Researcher: How does a nanobody grip a surface where acidic helix residues lie beside hydrophobic strand residues? The target is an anti-sigma factor antagonist from Cyanobacteriota.

Target: MNLTMNFQVTVNIDNEIAAIYLSGELTSNTFSEFQEVIEQVSDVNIQKLYLHMEKLTYMSSAGLRVIIFAKQKMGSQVDIYIIGASEMITDTLKKTGFHHSVILQDSI

Starting nanobody: EVQLVESGGGLVQAGGSLRLSCAASGSIFSIISTGWYRQAPGKQRVVVASIIPSGFTLYSNSVKGRFTISRDNAKNTVYLQMNSLKPEDTAVYYCWLRDSFDNKYWGQGTQVTVSS

A model of the two together, with the target as the first chain:
Amino acid sequence: MNLTMNFQVTVNIDNEIAAIYLSGELTSNTFSEFQEVIEQVSDVNIQKLYLHMEKLTYMSSAGLRVIIFAKQKMGSQVDIYIIGASEMITDTLKKTGFHHSVILQDSI
Amino acid sequence: EVQLVESGGGLVQAGGSLRLSCAASGSIFSIISTGWYRQAPGKQRVVVASIIPSGFTLYSNSVKGRFTISRDNAKNTVYLQMNSLKPEDTAVYYCWLRDSFDNKYWGQGTQVTVSS
């Protein structure tokens, strides 16, 4: 059984806003799917990127590295919001100091 | 070193359909993304649709449900099927290709004009 069947990513683009919805587990086995979507969104001229994590149950260090990659790829002109992340995930962001580079929110 | 040739544009009445094609040739490395921009007179160029090698597609909200991007890997060709066309879709449509070395290539564009 392939555990990656529990991970899904979807994207919505509205003008200069991109919203990426993550569900399941973001791990060393699933991170590439998320990274490919970040690459694809980087082709779009956006001002805001919303990373919806309401349904994300787990994130490994591989997943964190993709979020760091997203900030580097999008640049300082794009605001990155992390929406509805679990306490475990937000604690991880805070421990690394990366929470200073993104905007943490419970909801839009 | 990579050439992109768009075709399929033209004049069409509102509610009609067009199919754009973009054929890539030359020394093509691994593709990261390919898709379509459009630029209307006096407006910024905006992404309409893109597709990546896994088959994952991205659409702007203004075209979602009406436009379909697809590709034929054997022919290095990407398509944009445009249905239920509106005057607001009038623009020059450009295809692009970005490779694994982060080189980005554009075609010369094809005019799409939708009359009311």
């Amino acid at each position: 059984m392939n555990l990656t069947m529990n991970f899904q990513v979807t994207v919505n683009i509205d003008n200069e806003i991109a919203a990426i919805y993550l569900s399941g587990e973001l791990t060393s086995n699933t991170f590439s799917e998320f990274q490919e979507v970040i690459e694809q969104v980087s082709d779009v001229n956006i001002q805001k990127l919303y990373l919806h994590m309401e349904k994300l149950t787990y994130m490994s260090s591989a997943g964190l590295r993709v979020i760091i990659f997203a900030k580097q790829k999008m640049g300082s002109q794009v605001d990155i919001y992390i929406i509805g992340a679990s306490e475990m995930i937000t604690d991880t962001l805070k421990k690394t100091g990366f929470h200073h580079s993104v905007i943490l929110q419970d909801s839009i | 070193e990579v050439q992109l040739v768009e075709s399929g544009g033209g004049l069409v009445q509102a509610g009609g359909s067009l199919r754009l094609s973009c054929a890539a040739s030359g020394s093509i490395f691994s593709i990261i993304s390919t898709g379509w921009y459009r630029q209307a007179p006096g407006k910024q160029r905006v992404v309409v649709a893109s597709i990546i090698p896994s088959g994952f597609t991205l659409y702007s909200n203004s075209v979602k449900g009406r436009f379909t991007i697809s590709r034929d890997n054997a022919k290095n060709t990407v398509y944009l099927q445009m249905n239920s066309l509106k005057p607001e879709d009038t623009a020059v449509y450009y295809c692009w290709l970005r490779d694994s070395f982060d080189n980005k290539y554009w075609g010369q564009g094809t005019q799409v004009t939708v009359s009311s």

Modeller: The structures and binding outcomes here are all computed, not measured. Numbering is sequential along each chain. Initially, the binder's CDR2 covers the target's helix and neighbouring strand, with Ser50 hydrogen-bonding to target Gln40, while CDR3 supplies salt bridges. The best design so far is the parent.

Researcher: What about isoleucine 32 to threonine with tyrosine 59 to threonine?

Modeller: This candidate ranks far lower, with no reliable pose. The original residues only graze target Glu39 and Ile13, so contacts don't explain it.

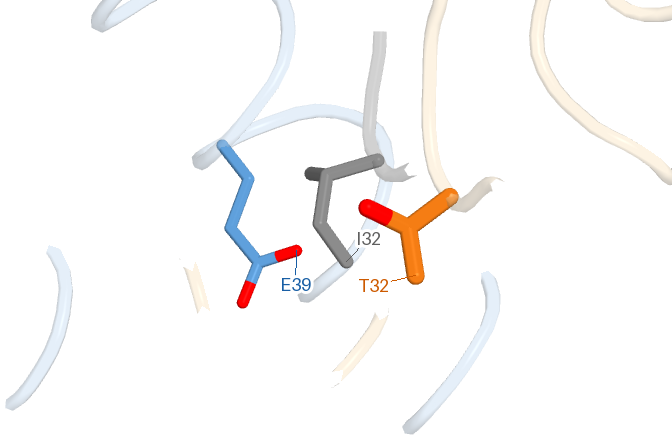
Isoleucine 32 to threonine near Glu39, with old side chains gray, new ones orange and target residues blue. Dashes in these pictures mark polar contacts in a single prediction; only those that persist from model to model count as bonds in the text.

Researcher: Serine 50 to valine and phenylalanine 56 to tryptophan?

Modeller: They are expected to hurt badly, and placement becomes uncertain. Valine lacks the hydroxyl that bonds to target Gln40, and tryptophan may crowd target Val11 and Val37.

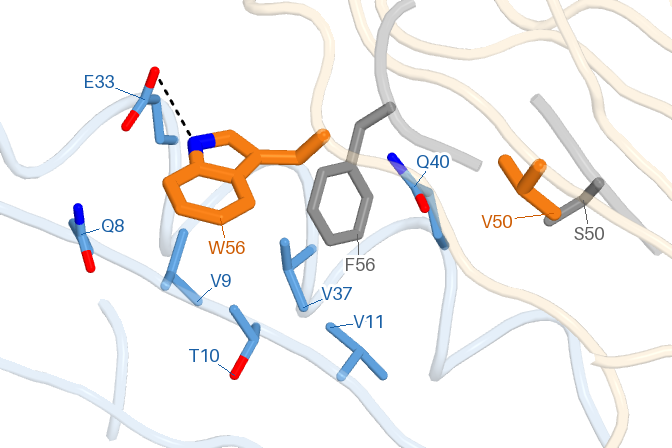
Serine 50 to valine and phenylalanine 56 to tryptophan near target Val11, Val37 and Gln40.

Researcher: Isoleucine 32 to glutamine, isoleucine 52 to lysine?

Modeller: A much poorer predicted binder, without a settled pose. CDR2's Ile52 rests against target Glu36 and Gln40, where lysine may be too long despite its complementary charge.

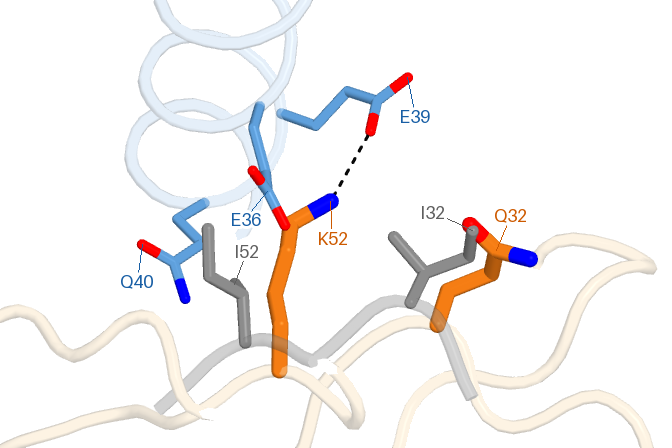
Isoleucine 32 to glutamine and isoleucine 52 to lysine near target Glu36, Glu39 and Gln40.

Researcher: Serine 33 to threonine, serine 50 to glycine and phenylalanine 56 to leucine?

Modeller: The modelled interface deteriorates sharply, leaving no dependable arrangement. The serines hydrogen-bond to target Asp43 and Gln40 respectively, and Phe56 covers target valines; any of these could matter.

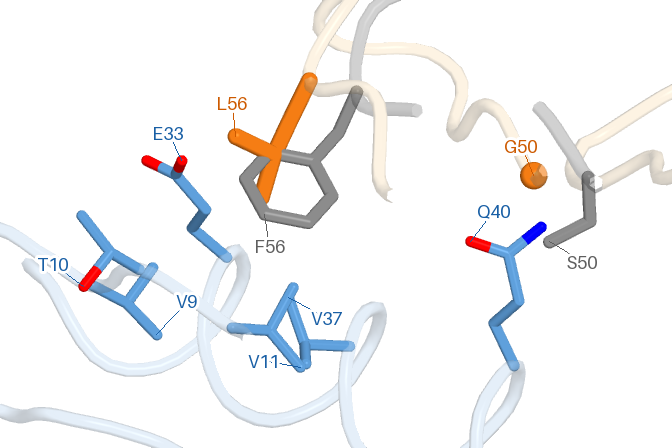
Serine 50 to glycine and phenylalanine 56 to leucine near target Val11, Val37 and Gln40.

Researcher: Isoleucine 32 to tyrosine, again with isoleucine 52 to lysine?

Modeller: It ranks far lower and cannot be placed confidently. The recurring lysine is suspect, but position 32 changes both times too.

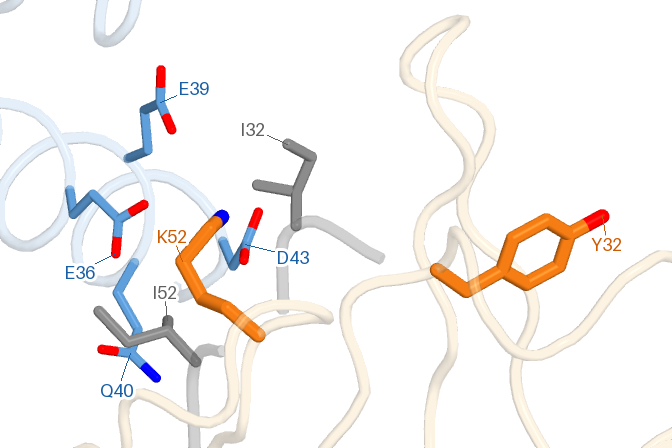
Isoleucine 32 to tyrosine and isoleucine 52 to lysine near target Glu36, Glu39 and Gln40.

Researcher: Isoleucine 32 to leucine, isoleucine 52 to threonine and phenylalanine 56 to isoleucine?

Modeller: This is predicted to bind more tightly and becomes the parent. Thr52 keeps the packing and adds a hydrogen bond to target Glu36, which may suit a branched side chain with a hydroxyl. Ile56 trades target Thr10 and Val11 for Glu33, retaining Val37 and the backbone bond to Gln40. Leu32 stays peripheral. Elsewhere, binder Pro53 gains packing while Arg98 loses its salt bridge to target Glu39. No substitution can be credited alone.

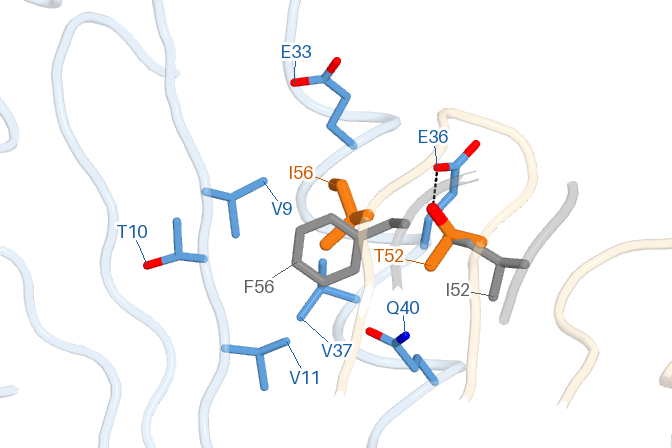
Isoleucine 52 to threonine and phenylalanine 56 to isoleucine near target Glu36, Val37 and Gln40.

Researcher: Serine 54 to aspartate, tyrosine 59 to asparagine and aspartate 102 to glycine?

Modeller: Predicted binding is much weaker. Ser54's hydrogen bonds to target Glu36 give way to a carboxylate near target Glu33, probably a repulsive pairing. Gly102 loses the salt bridge to target Lys73, and Asn59 makes no lasting contact.

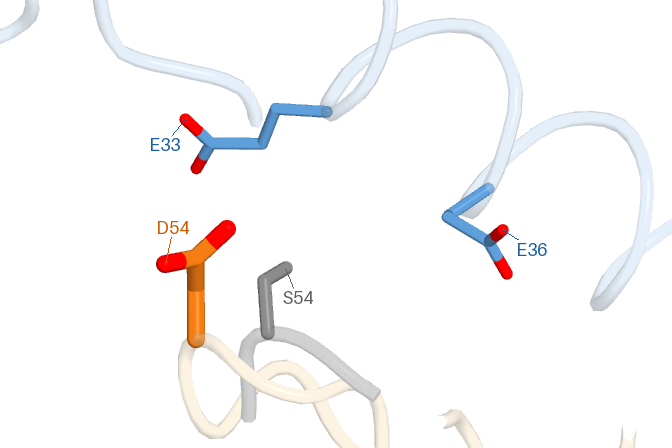
Serine 54 to aspartate near target Glu33 and Glu36.

Researcher: Isoleucine 51 to proline and isoleucine 56 to serine?

Modeller: The pair ranks far lower, its pose unresolved. Ile51 hardly meets the target, but proline could distort its strand. Serine offers little to cover target Val37.

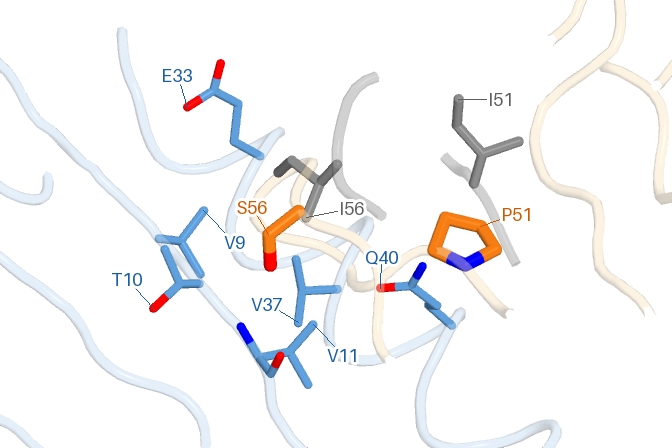
Isoleucine 51 to proline and isoleucine 56 to serine, overlaid on the parent's pose near target Val37 and Gln40.

Researcher: Serine 50 to arginine with aspartate 102 to tyrosine?

Modeller: Expect them to hurt greatly; no convincing pose emerges. Arginine replaces the small partner of target Gln40, and tyrosine cannot form a salt bridge with target Lys73.

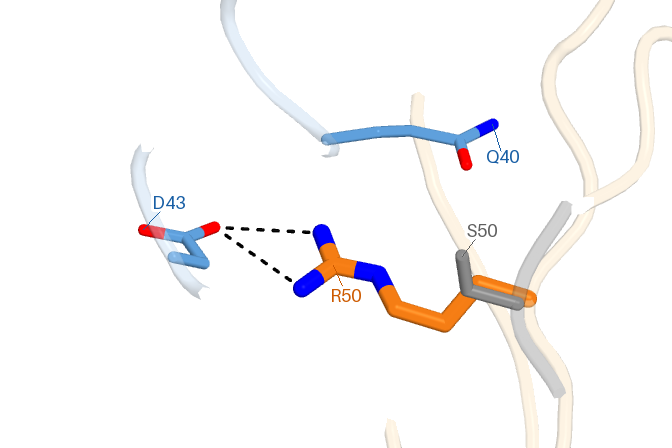
Serine 50 to arginine near target Gln40 and Asp43.

Researcher: Proline 53 to lysine, isoleucine 56 to serine and leucine 58 to histidine?

Modeller: The candidate is a far poorer predicted binder, of uncertain orientation. All are packing residues turned polar, plausibly weakening cover of target Glu36, Val37, Val11 and Ile13.

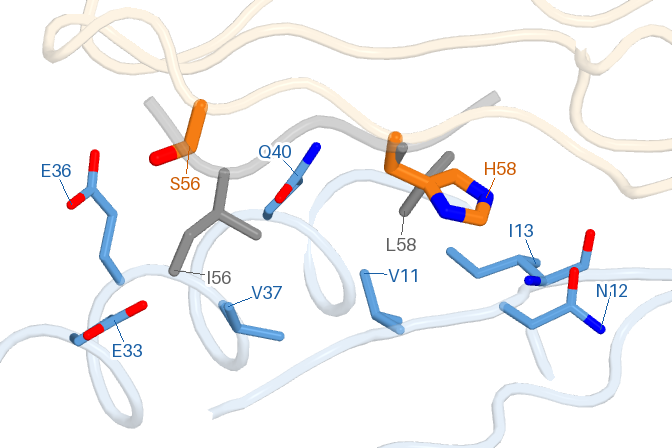
Isoleucine 56 to serine and leucine 58 to histidine near target Val11, Ile13 and Val37.

Researcher: Serine 50 to alanine and lysine 104 to arginine?

Modeller: That ranks lower. Alanine touches target Gln40 without serine's hydrogen bonds, and Ile56's backbone bond there also goes. Lys104's salt bridge to target Asp43 fades to a glancing contact, and Asp102 loses target Lys73.

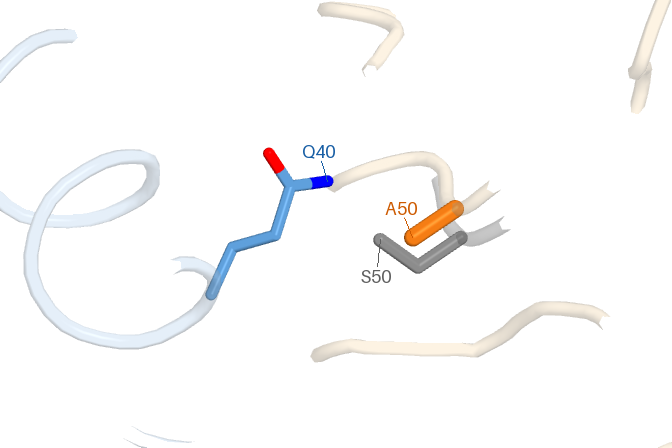
Serine 50 to alanine beside target Gln40.

Researcher: Serine 33 to histidine, isoleucine 51 to leucine and serine 54 to arginine?

Modeller: The modelled interface deteriorates. His33 gains a hydrogen bond to target Glu39, and Leu51 remains marginal. However, Arg54 loses serine's side-chain bond to target Glu36, and Asp102's salt bridge disappears, perhaps outweighing the gain.

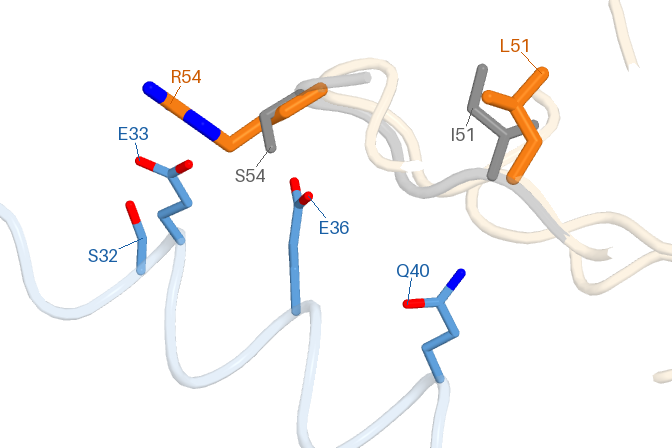
Isoleucine 51 to leucine and serine 54 to arginine near target Glu33, Glu36 and Gln40.

Researcher: Isoleucine 51 to asparagine, isoleucine 56 to methionine?

Modeller: It is predicted to bind far more weakly, with no trustworthy pose. Asparagine may unsettle the nanobody's core, or flexible methionine may fit target Val37 poorly.

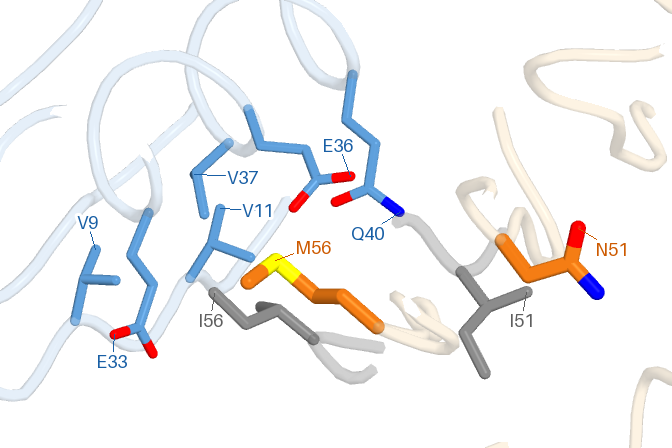
Isoleucine 51 to asparagine and isoleucine 56 to methionine near target Val37 and Gln40.

Researcher: Arginine 98 to serine and aspartate 102 to tyrosine?

Modeller: These CDR3 substitutions are expected to hurt severely. Salt bridges to target Asp43 and Lys73 vanish, and tyrosine's packing against target Glu39 apparently cannot compensate.

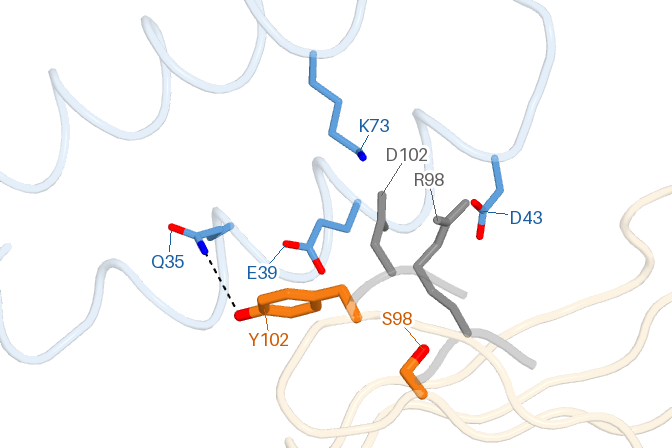
Arginine 98 to serine and aspartate 102 to tyrosine near target Glu39, Asp43 and Lys73.

Researcher: Leucine 32 to lysine, isoleucine 56 to serine and arginine 98 to histidine?

Modeller: This ranks much lower, and its placement is unclear. Leu32 has little contact to lose, but serine shrinks the cover over target Val37, and mostly neutral histidine is a poor partner for target Asp43.

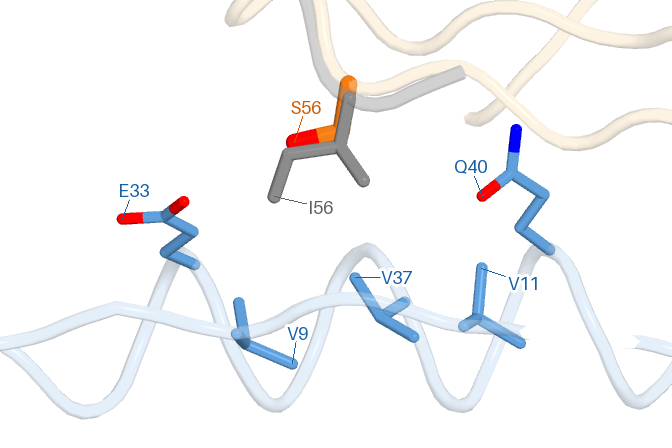
Isoleucine 56 to serine near target Glu33, Val37 and Gln40.

Researcher: Leucine 32 to isoleucine with serine 50 to tyrosine?

Modeller: The modelled interface deteriorates greatly. Position 32 stays marginal. Tyr50 lies against target Gln40, Asp43 and Val44, but serine's hydrogen bonds go, as do Thr52's packing and Ile56's backbone bond with Gln40. The ring probably pushes CDR2 away.

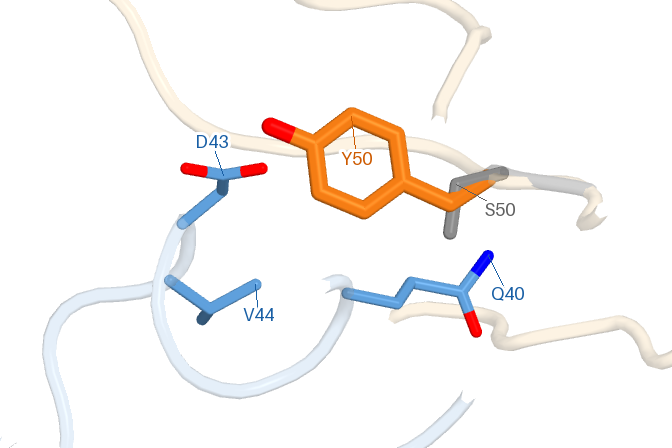
Serine 50 to tyrosine near target Gln40, Asp43 and Val44.

Researcher: Proline 53 to lysine and serine 54 to arginine?

Modeller: It is a poorer predicted binder. Lys53 exchanges packing on target Glu36 for a backbone hydrogen bond, while Arg54 gains a salt bridge there and a hydrogen bond to target Ser32. Those contacts don't explain the decline; losing proline's rigidity might.

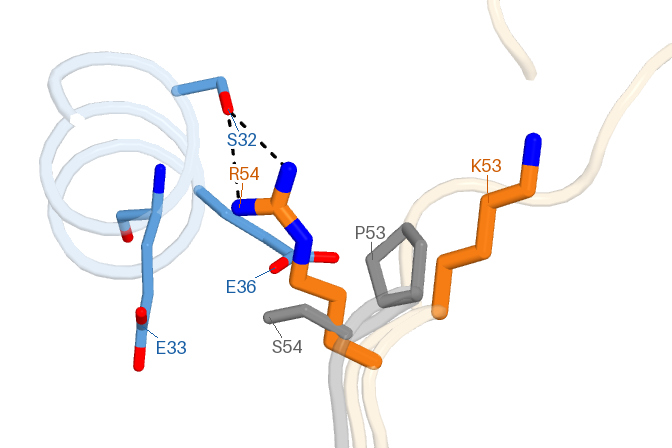
Proline 53 to lysine and serine 54 to arginine near target Ser32, Glu33 and Glu36.

Researcher: Threonine 34 to methionine and threonine 57 to proline?

Modeller: They are expected to help, and both carry forward. Position 34 has no stable target contact, and 57 only brushes target Val11 and Gln40, before and after. Binder Asn61 even loses its hydrogen bond to target Asp14. Better internal packing or a stiffer CDR2 is possible, but contacts offer no explanation.

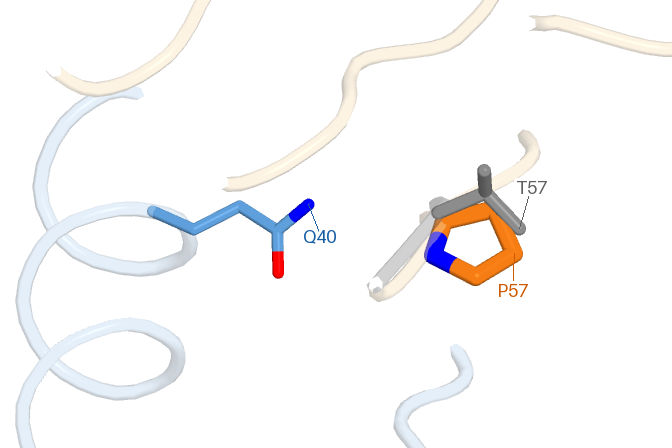
Threonine 57 to proline near target Gln40.

Researcher: Serine 33 to isoleucine and tryptophan 96 to phenylalanine?

Modeller: The modelled interface improves, giving a new parent. Ser33 scarcely reaches the target, whereas Ile33 packs against target Glu39 and Gln40, probably using their hydrocarbon stems. Phe96 preserves contact with target Asp43. Leu32 now settles onto Glu39 and Arg98 regains its salt bridge there, although Asp102 comes near that like charge. The substitutions' contributions cannot be separated.

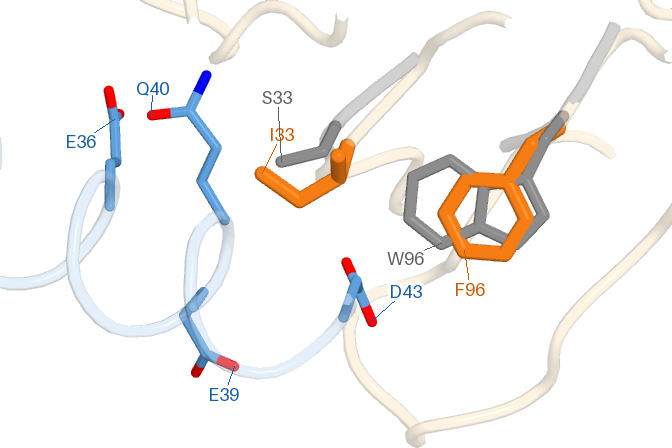
Serine 33 to isoleucine and tryptophan 96 to phenylalanine near target Glu39, Gln40 and Asp43.

Researcher: Which design is best overall?

Modeller: That one, which ranks far above the start and has a confidently modelled interface. It carries Leu32, Ile33, Met34, Thr52, Ile56, Pro57 and Phe96.

Final nanobody: EVQLVESGGGLVQAGGSLRLSCAASGSIFSILIMGWYRQAPGKQRVVVASITPSGIPLYSNSVKGRFTISRDNAKNTVYLQMNSLKPEDTAVYYCFLRDSFDNKYWGQGTQVTVSS

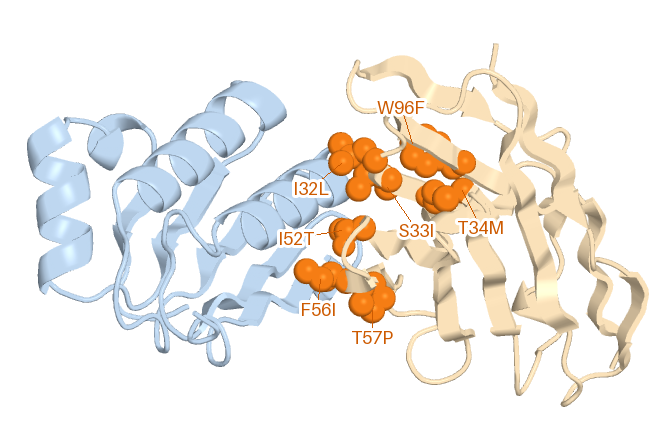
The final complex, target pale blue and binder pale orange, with side chains changed from the start as orange spheres.

Researcher: What does this target want from a binder?

Modeller: The predictions favor small hydroxyl side chains along its helix: Ser50 for target Gln40, and Thr52 and Ser54 for target Glu36, beside Pro53. They favor hydrophobic cover from Leu32 and Ile33 over target Glu39 and Gln40, Ile56 over Val37, Leu58 over Val11 and Ile13, and Phe96 over Asp43. In CDR3, Arg98 pairs with target Glu39 and Asp43, and Asp102 with target Lys73.

Since substitutions always come in groups, individual preferences are inferences. Still, the predictions argue against replacing Ser50, putting serine at 56 or an acid at 54, and removing those CDR3 charges. Acidic as the helix is, every candidate adding lysine or arginine to CDR2 ranks lower.